Researcher: The target is large ribosomal subunit protein bL21 from Chlamydiota, possibly one domain of it: MYAIFESGSKQYLIKEGDIIEVELLKKSSSEKTDVEFKNVLFINDGKNIEIGTPYLKNYYINGKILKEIKGPKVIAFKYKRRKNYKKTTGHRQKYSKVQILKINKVS

The starting design is a 78-residue minibinder: GAEEFRREANAIINYFEKIALELKGDQYRRDREEIRRRLIELRELFAVLNEEEQERIGQEFFQVLLFLIRLVRRIKAQ

Co-folded model of the target and the binder:
Amino acid sequence: MYAIFESGSKQYLIKEGDIIEVELLKKSSSEKTDVEFKNVLFINDGKNIEIGTPYLKNYYINGKILKEIKGPKVIAFKYKRRKNYKKTTGHRQKYSKVQILKINKVS
Amino acid sequence: GAEEFRREANAIINYFEKIALELKGDQYRRDREEIRRRLIELRELFAVLNEEEQERIGQEFFQVLLFLIRLVRRIKAQ
Repeated sequence: MYAIFESGSKQYLIKEGDIIEVELLKKSSSEKTDVEFKNVLFINDGKNIEIGTPYLKNYYINGKILKEIKGPKVIAFKYKRRKNYKKTTGHRQKYSKVQILKINKVS
Repeated sequence: GAEEFRREANAIINYFEKIALELKGDQYRRDREEIRRRLIELRELFAVLNEEEQERIGQEFFQVLLFLIRLVRRIKAQ
């Protein structure tokens, strides 16, 4: 079974057991590691394919936040040809490392 | 493996081919052509599968799949 879900501005293709890095997730508390992804776009269960318009409301994905990760330092975007300065705001995109536990169908 | 990926890609191709067949009428002519074009891209990705390019091919497959999903969503929202 495969699913695609949307979190933040990005989409993720996953199977149960996958470990993925998603855009940083807000936590309801510092101790809670359980997350649900409800914005499910696509399901392929091996027999049927379903596409959300905009989302499949009868599915959700359980996951567990394993840790937070900082990505590499990045430079603010500009046209490459005309960009002449080296100083940038020091920014590192933060990610949540998540293990996909279960793709659930709700009746 | 490569055979499992091929099987999954074929299932997706068959699904969208059926959608293209069910989109009847001249108002969907461009949508049917676009679906067909993207399915050719999927088949071509399949044909060049090799070990060193599996990650890149998987990423391109995912992007084509997302495009097809978005296209179908736009059609159904009308």

How does it sit on the target?

Modeller: Every structure here is computed rather than measured, as is every verdict on whether a swap helps, harms or preserves binding. The binder lays helices 1 and 3 across the target's strands. On helix 1, Glu8 meets target Tyr2, while Ile12, Tyr15 and Phe16 cover target Ile49 and Ile51. On helix 3, Phe62, Leu65, Leu66 and Ile69 line a largely hydrophobic patch around target Ile4 and Phe42. Further along, Arg70 hydrogen-bonds to target Gln11, and Arg73 and Lys76 reach a target loop.

Researcher: Binder Leu65 rests against target Ile4 and Phe42. What does Leu65→Asp do?

Modeller: Predicted affinity decreases sharply, and the mutant has no reliable placement on the target. A likely reason is the cost of stripping water from a carboxylate beside hydrophobic side chains.

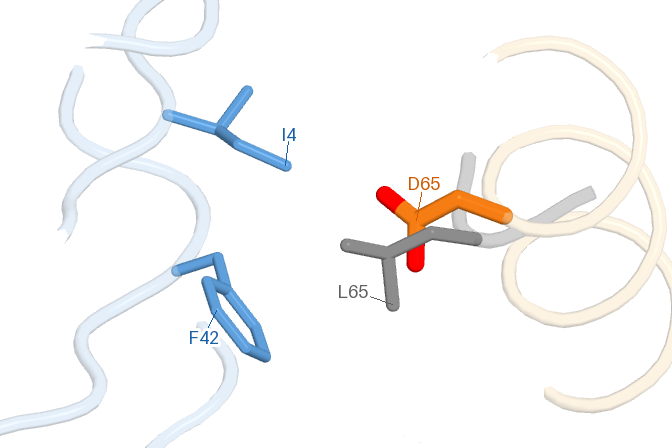
Leu65→Asp laid onto the parent's pose near target Ile4 and Phe42, with the old side chain gray, the new one orange and target residues blue. These views use one predicted model apiece and draw its polar contacts as dashes; the text goes by what most predictions agree on, which may be fewer bonds.

Researcher: What about Phe16→Ile together with Ile69→Leu? Both original residues touch target Ile51, and Ile69 also meets target Phe42.

Modeller: The pair is predicted to be severely damaging, leaving no dependable binding arrangement. Both replacements are hydrophobic, so shape may be the issue, but neither can be blamed individually.

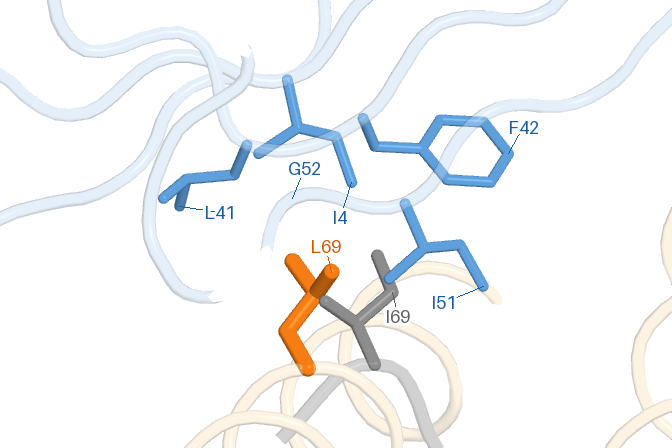
Ile69→Leu with target Ile4, Leu41, Phe42, Ile51 and Gly52.

Researcher: Binder Arg73 lies against target Pro54 and hydrogen-bonds to its backbone. How does Arg73→Pro fare?

Modeller: It is predicted to be damaging. The proline touches target Thr53 instead, and the hydrogen bond is gone. Proline also lacks a backbone NH, so it probably disturbs this end of helix 3.

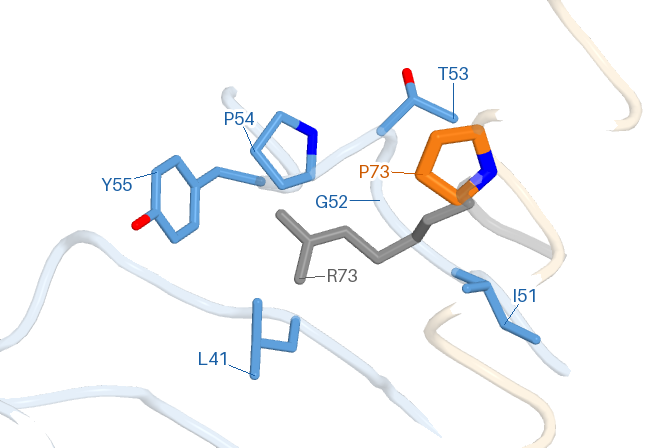
Arg73→Pro beside target Ile51, Gly52, Thr53, Pro54 and Tyr55.

Researcher: And Leu65→Ser, at the position facing target Ile4 and Phe42?

Modeller: There is a large decrease in predicted affinity, and where the binder sits becomes uncertain. Serine is probably too short to cover the surface that leucine does.

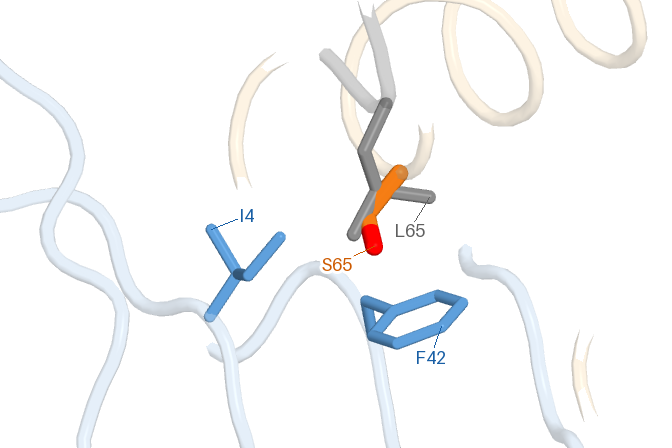
Leu65→Ser with target Ile4 and Phe42.

Researcher: Leu65→Gln offers those same target residues a longer polar side chain. What happens?

Modeller: This is predicted to be highly damaging, with no trustworthy pose. Glutamine may carry its amide to a spot where it finds no hydrogen-bond partner.

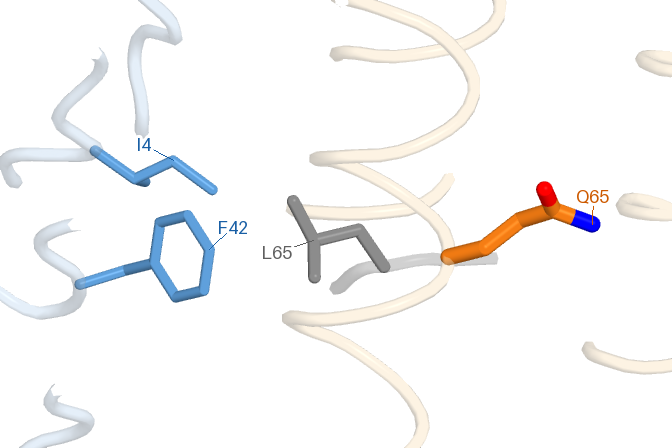
Leu65→Gln with target Ile4 and Phe42.

Researcher: Binder Phe62 nestles against target Ile4, Tyr12 and Leu13. What comes of Phe62→His?

Modeller: Predicted affinity decreases, and the complex is too uncertain for contacts to be read. Histidine keeps a ring, but a smaller, more polar one that presumably suits this hydrophobic surface less well.

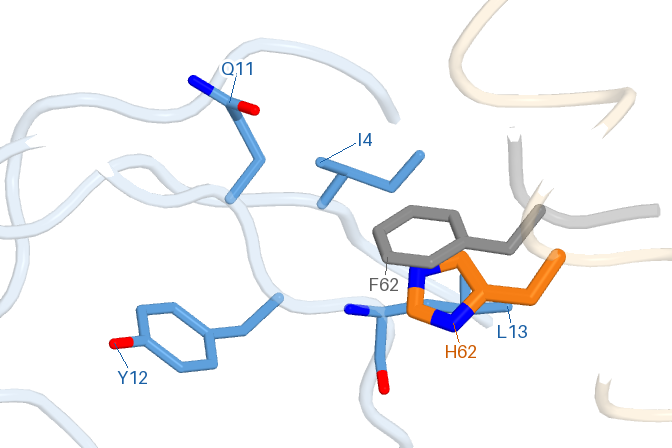
Phe62→His with target Ile4, Gln11, Tyr12 and Leu13.

Researcher: Leu65→Ile puts an isomer of leucine next to target Ile4 and Phe42. How does that compare?

Modeller: Predicted affinity decreases steeply, and no convincing pose emerges. Hydrophobicity alone seems insufficient here. Isoleucine branches next to the backbone, which may fit both the helix and the patch poorly.

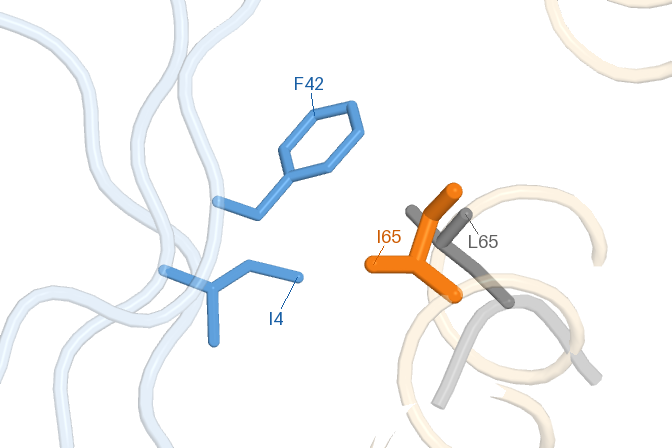
Leu65→Ile with target Ile4 and Phe42.

Researcher: Binder Leu49 sits in a loop, with no lasting contact to the target. What does Leu49→Ala give?

Modeller: It is predicted to be advantageous, and this mutant replaces the starting design as the parent. Alanine does not engage the target either. Elsewhere, binder Glu4 gains a salt bridge to target Lys15, while Phe16 leaves target Ile51, Leu66 leaves target Ile4, and Arg70 loses its hydrogen bond to target Gln11. The loop may alter how the helices settle, though the contacts do not clearly explain the gain.

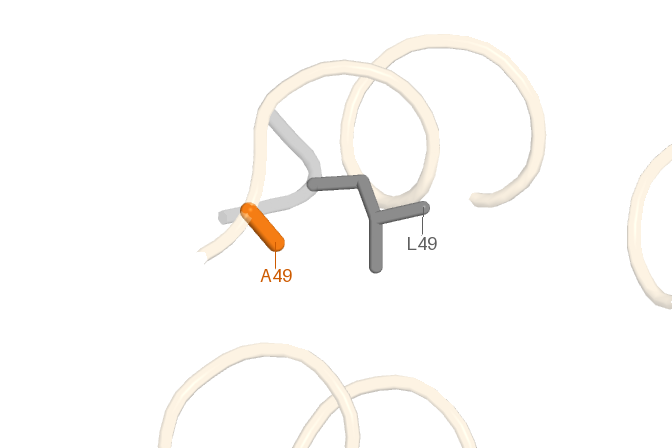
Leu49→Ala, with no target residue near enough to draw.

Researcher: On this parent, what about Leu65→Asn? The leucine still touches target Ile4 and Phe42.

Modeller: Predicted affinity increases greatly, and the swap is carried forward. Asn65 keeps those contacts, and also touches and hydrogen-bonds to target Tyr2. Binder Glu4 and Glu8 gain hydrogen bonds to the backbone of target Met1, and the backbone of Glu8 bonds to target Asn44. Asparagine branches at the same point as leucine, so it plausibly fills similar space while placing an amide where serine and glutamine cannot put their polar groups. Those mutants lack binder Ala49, however, so the background may also matter.

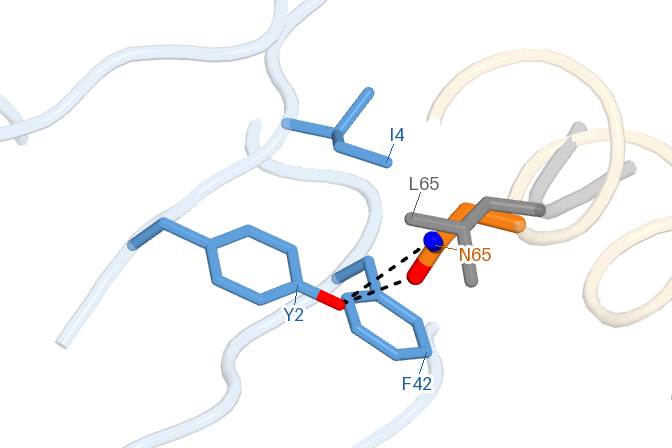
Leu65→Asn with target Tyr2, Ile4 and Phe42.

Researcher: Binder Leu71 is on helix 3 but makes no persistent target contact. How does Leu71→Val do?

Modeller: It is predicted to be tolerated, and the parent stays as it is. Valine also remains off the interface, which probably explains the indifference.

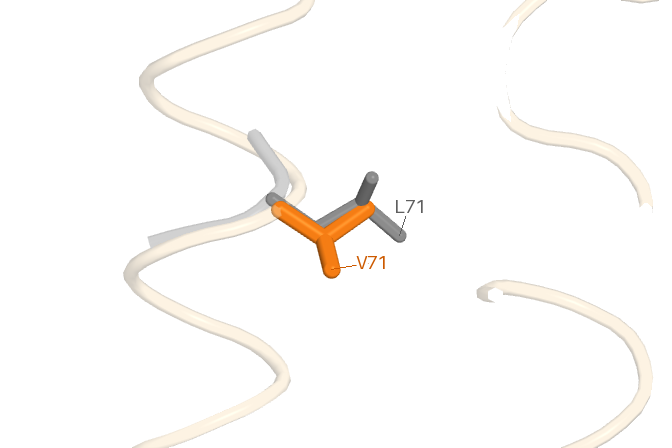
Leu71→Val, with no target residue close enough to show.

Researcher: Take Phe16→Leu in helix 1 with Leu23→Asp in a loop. Neither binder position steadily touches the target in this parent.

Modeller: Together they are predicted to be advantageous, and both enter the parent. The new residues make no regular target contact either, so contacts do not explain the result. An effect on the binder's own fold is possible, but neither swap can be credited alone.

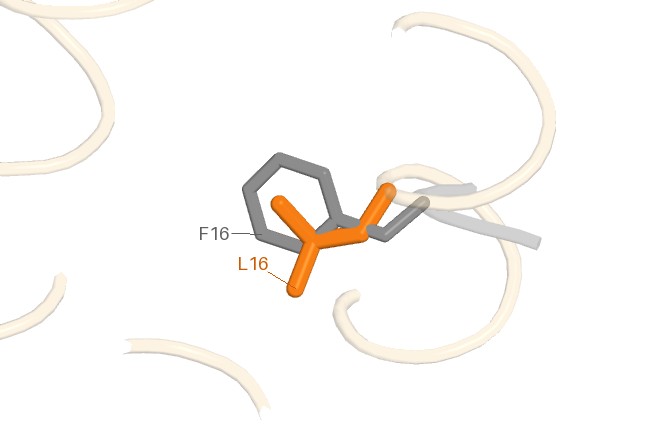
Phe16→Leu, with no target residue within drawing range.

Researcher: Binder Asn65 hydrogen-bonds to target Tyr2 and sits among target Tyr2, Ile4 and Phe42. What does Asn65→Asp do?

Modeller: It is predicted to be severely damaging, and the binder cannot be placed with confidence. Aspartate has nearly the same shape, but it is charged and its side chain cannot donate a hydrogen bond. Burying that charge probably costs too much, as with Leu65→Asp.

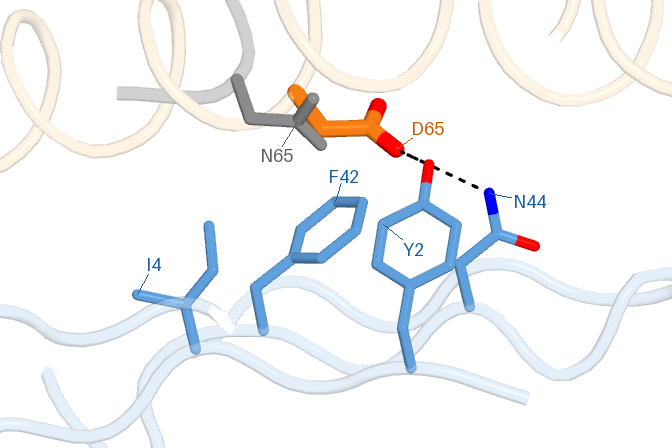
Asn65→Asp with target Tyr2, Ile4, Phe42 and Asn44.

Researcher: What of Glu4→Asp plus Asn65→Val? Binder Glu4 bonds to the backbone of target Met1 and pairs with target Lys15, and Asn65 has the contacts just described.

Modeller: Predicted affinity decreases. Asp4 has no stable hold on the target, and Val65 keeps target Ile4 and Phe42 but loses Tyr2. Binder Glu8 loses its bond to target Met1 and Leu68 leaves target Phe42, although Leu66 regains target Ile4. The thinner polar network is a likely cause, but the two swaps' shares cannot be separated.

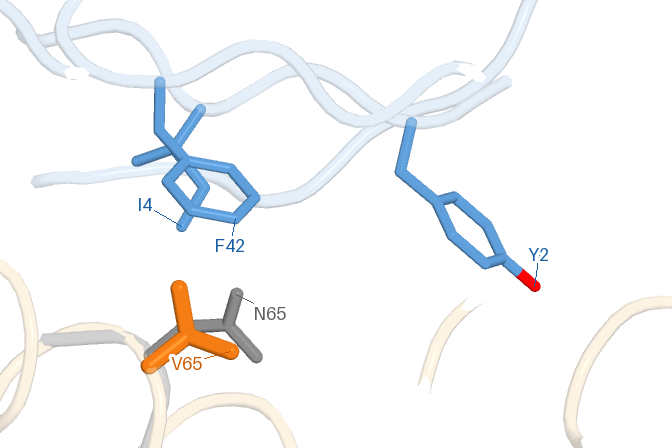
Asn65→Val with target Tyr2, Ile4 and Phe42.

Researcher: Binder Asp31, on helix 2, has no sustained target contact. And Asp31→Glu?

Modeller: Predicted affinity is essentially unchanged, so the parent stands. Glutamate keeps the charge and likewise stays clear of the target, so its extra length probably matters little.

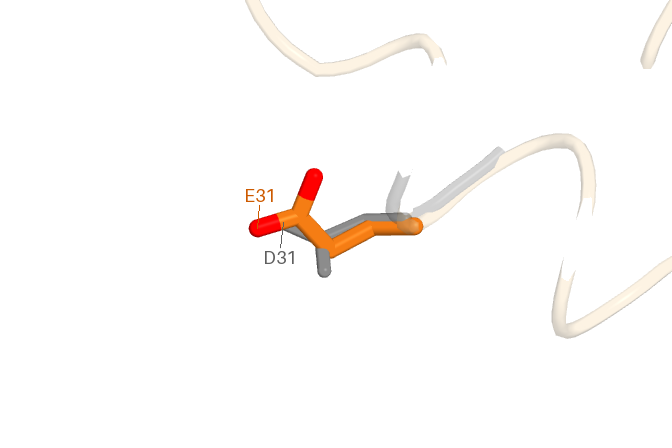
Asp31→Glu, with no target residue near enough to appear.

Researcher: Binder Phe62 now touches target Ile4, Gln11, Tyr12 and Leu13. What follows from Phe62→Pro?

Modeller: A large decrease in predicted affinity follows, with no credible pose. Proline removes the broad aromatic face and probably distorts helix 3 just one turn from binder Asn65.

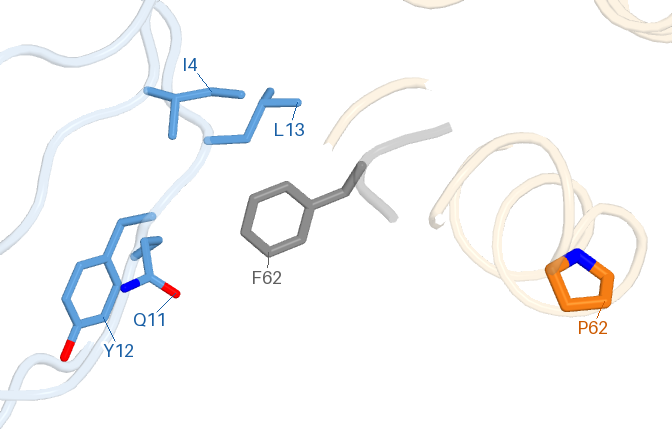
Phe62→Pro laid onto the parent's pose, with target Ile4, Gln11, Tyr12 and Leu13.

Researcher: Binder Tyr15 lies over target Ile49 and Ile51. How does Tyr15→Thr fare?

Modeller: The swap is predicted to be tolerated, though it is not kept. Threonine reaches only target Ile49, while binder Ala11 loses target Ile49 and binder Ile69 loses target Ile51. The large ring appears dispensable when the rest of the interface holds.

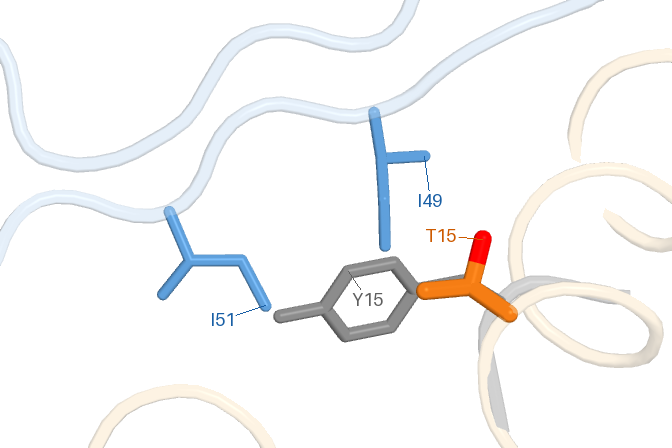
Tyr15→Thr with target Ile49 and Ile51.

Researcher: And Leu66→Ile, where the parent's leucine leans on target Gln11?

Modeller: Predicted affinity holds about level, and the parent is retained. Isoleucine still meets target Gln11, although binder Ile12 slips off target Ile49. Either isomer seems able to supply this modest contact.

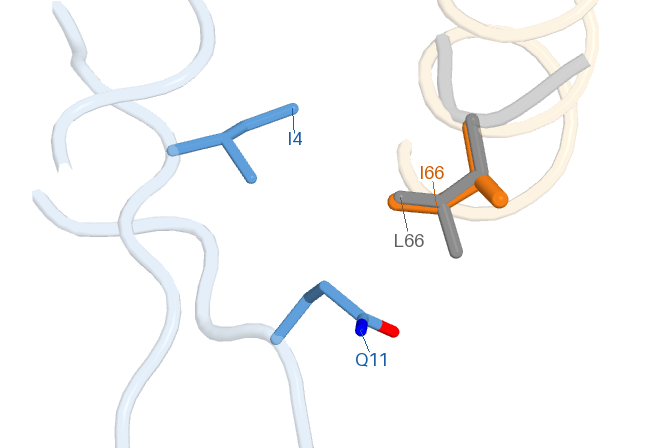
Leu66→Ile with target Ile4 and Gln11.

Researcher: Consider Ala11→Gly with Arg56→Glu. Binder Ala11 tucks against target Gly46, Lys47 and Ile49, while Arg56, on helix 3, has no consistent target contact.

Modeller: The combination is predicted to be strongly damaging. Neither new residue holds on to the target, and the binder shifts position. Binder Glu4 and Glu8 lose their bonds to target Met1, and Glu4 its salt bridge to target Lys15. Instead, binder Arg36 bonds to the backbone of target Ile49, and binder Leu39 touches that residue and bonds through its own backbone to target Asn44. Glycine may loosen helix 1 and remove a snug contact, but the charge reversal could also contribute.

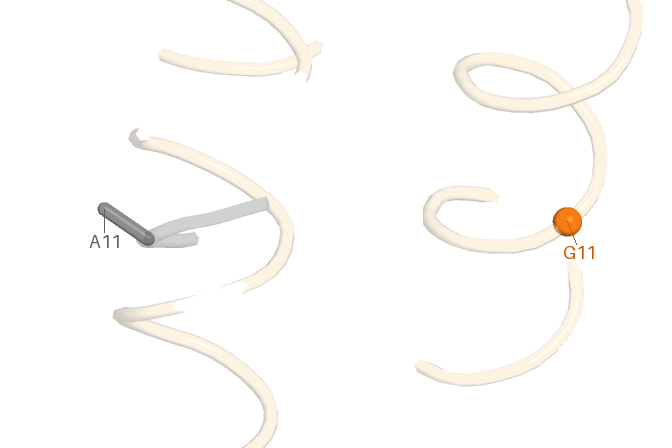
Ala11→Gly with the parent laid onto the mutant's pose and no target residue close enough to draw.

Researcher: What about Glu4→Ser alone, given that glutamate's hydrogen bond to target Met1 and salt bridge to target Lys15?

Modeller: It is predicted to be tolerated, without displacing the parent. Serine only grazes target Lys15. The glutamate's bonds seem expendable, perhaps because binder Glu8 engages the same partners in the parent. That hints that valine is the costlier half of the earlier Glu4→Asp and Asn65→Val pair, though aspartate need not behave like serine.

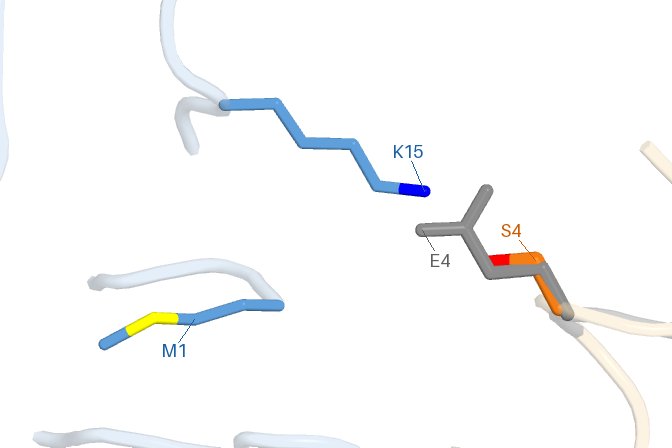
Glu4→Ser with target Met1 and Lys15.

Researcher: Which design comes out best overall?

Modeller: It is the parent carrying Phe16→Leu, Leu23→Asp, Leu49→Ala and Leu65→Asn. Its predicted affinity is far above that of the start, and its interface is modelled with confidence. Its sequence is: GAEEFRREANAIINYLEKIALEDKGDQYRRDREEIRRRLIELRELFAVANEEEQERIGQEFFQVNLFLIRLVRRIKAQ

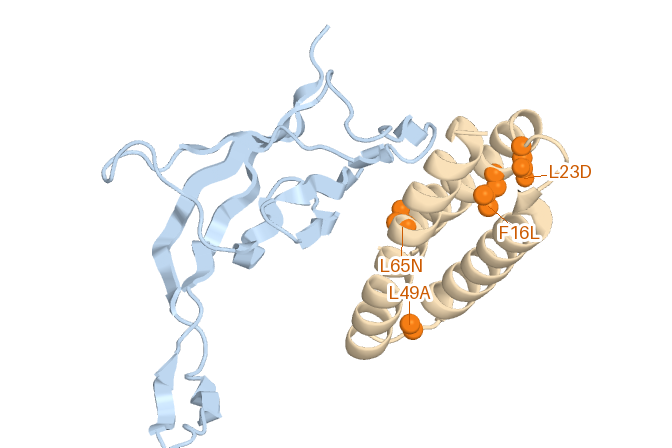
The whole final complex, with the target pale blue, the binder pale orange and the side chains that differ from the start as orange spheres.

Researcher: So what does this target want from a binder?

Modeller: The predictions favor two helices covering its hydrophobic strands, with a precisely placed polar group among them. At binder position 65 they favor asparagine, which is neutral, covers target Ile4 and Phe42, and hydrogen-bonds to target Tyr2. At position 62 they favor phenylalanine, spread over target Ile4, Gln11, Tyr12 and Leu13.

Around these, the best design has hydrophobic Ile12, Leu68, Ile69 and Val72 on the surface formed by target Phe42, Ile49 and Ile51, and Phe61 on target Tyr2. Its small Ala11 fits against the target loop at Gly46 and Lys47, and its Glu8 links target Met1, Lys15 and Asn44. None of these binder residues is varied alone, so their roles rest mainly on modelled contacts. Binder positions 4, 15, 31, 66 and 71 each allow some change, and positions off the interface can still matter, as Ala49 suggests.

The predictions disfavor proline in helix 3, histidine at 62 and aspartate at 65, along with serine, glutamine or isoleucine at 65 in the starting background. They also disfavor the pairs Phe16→Ile with Ile69→Leu, Glu4→Asp with Asn65→Val, and Ala11→Gly with Arg56→Glu. Near target Ile4 and Phe42, even a chemically similar replacement can carry a large predicted cost.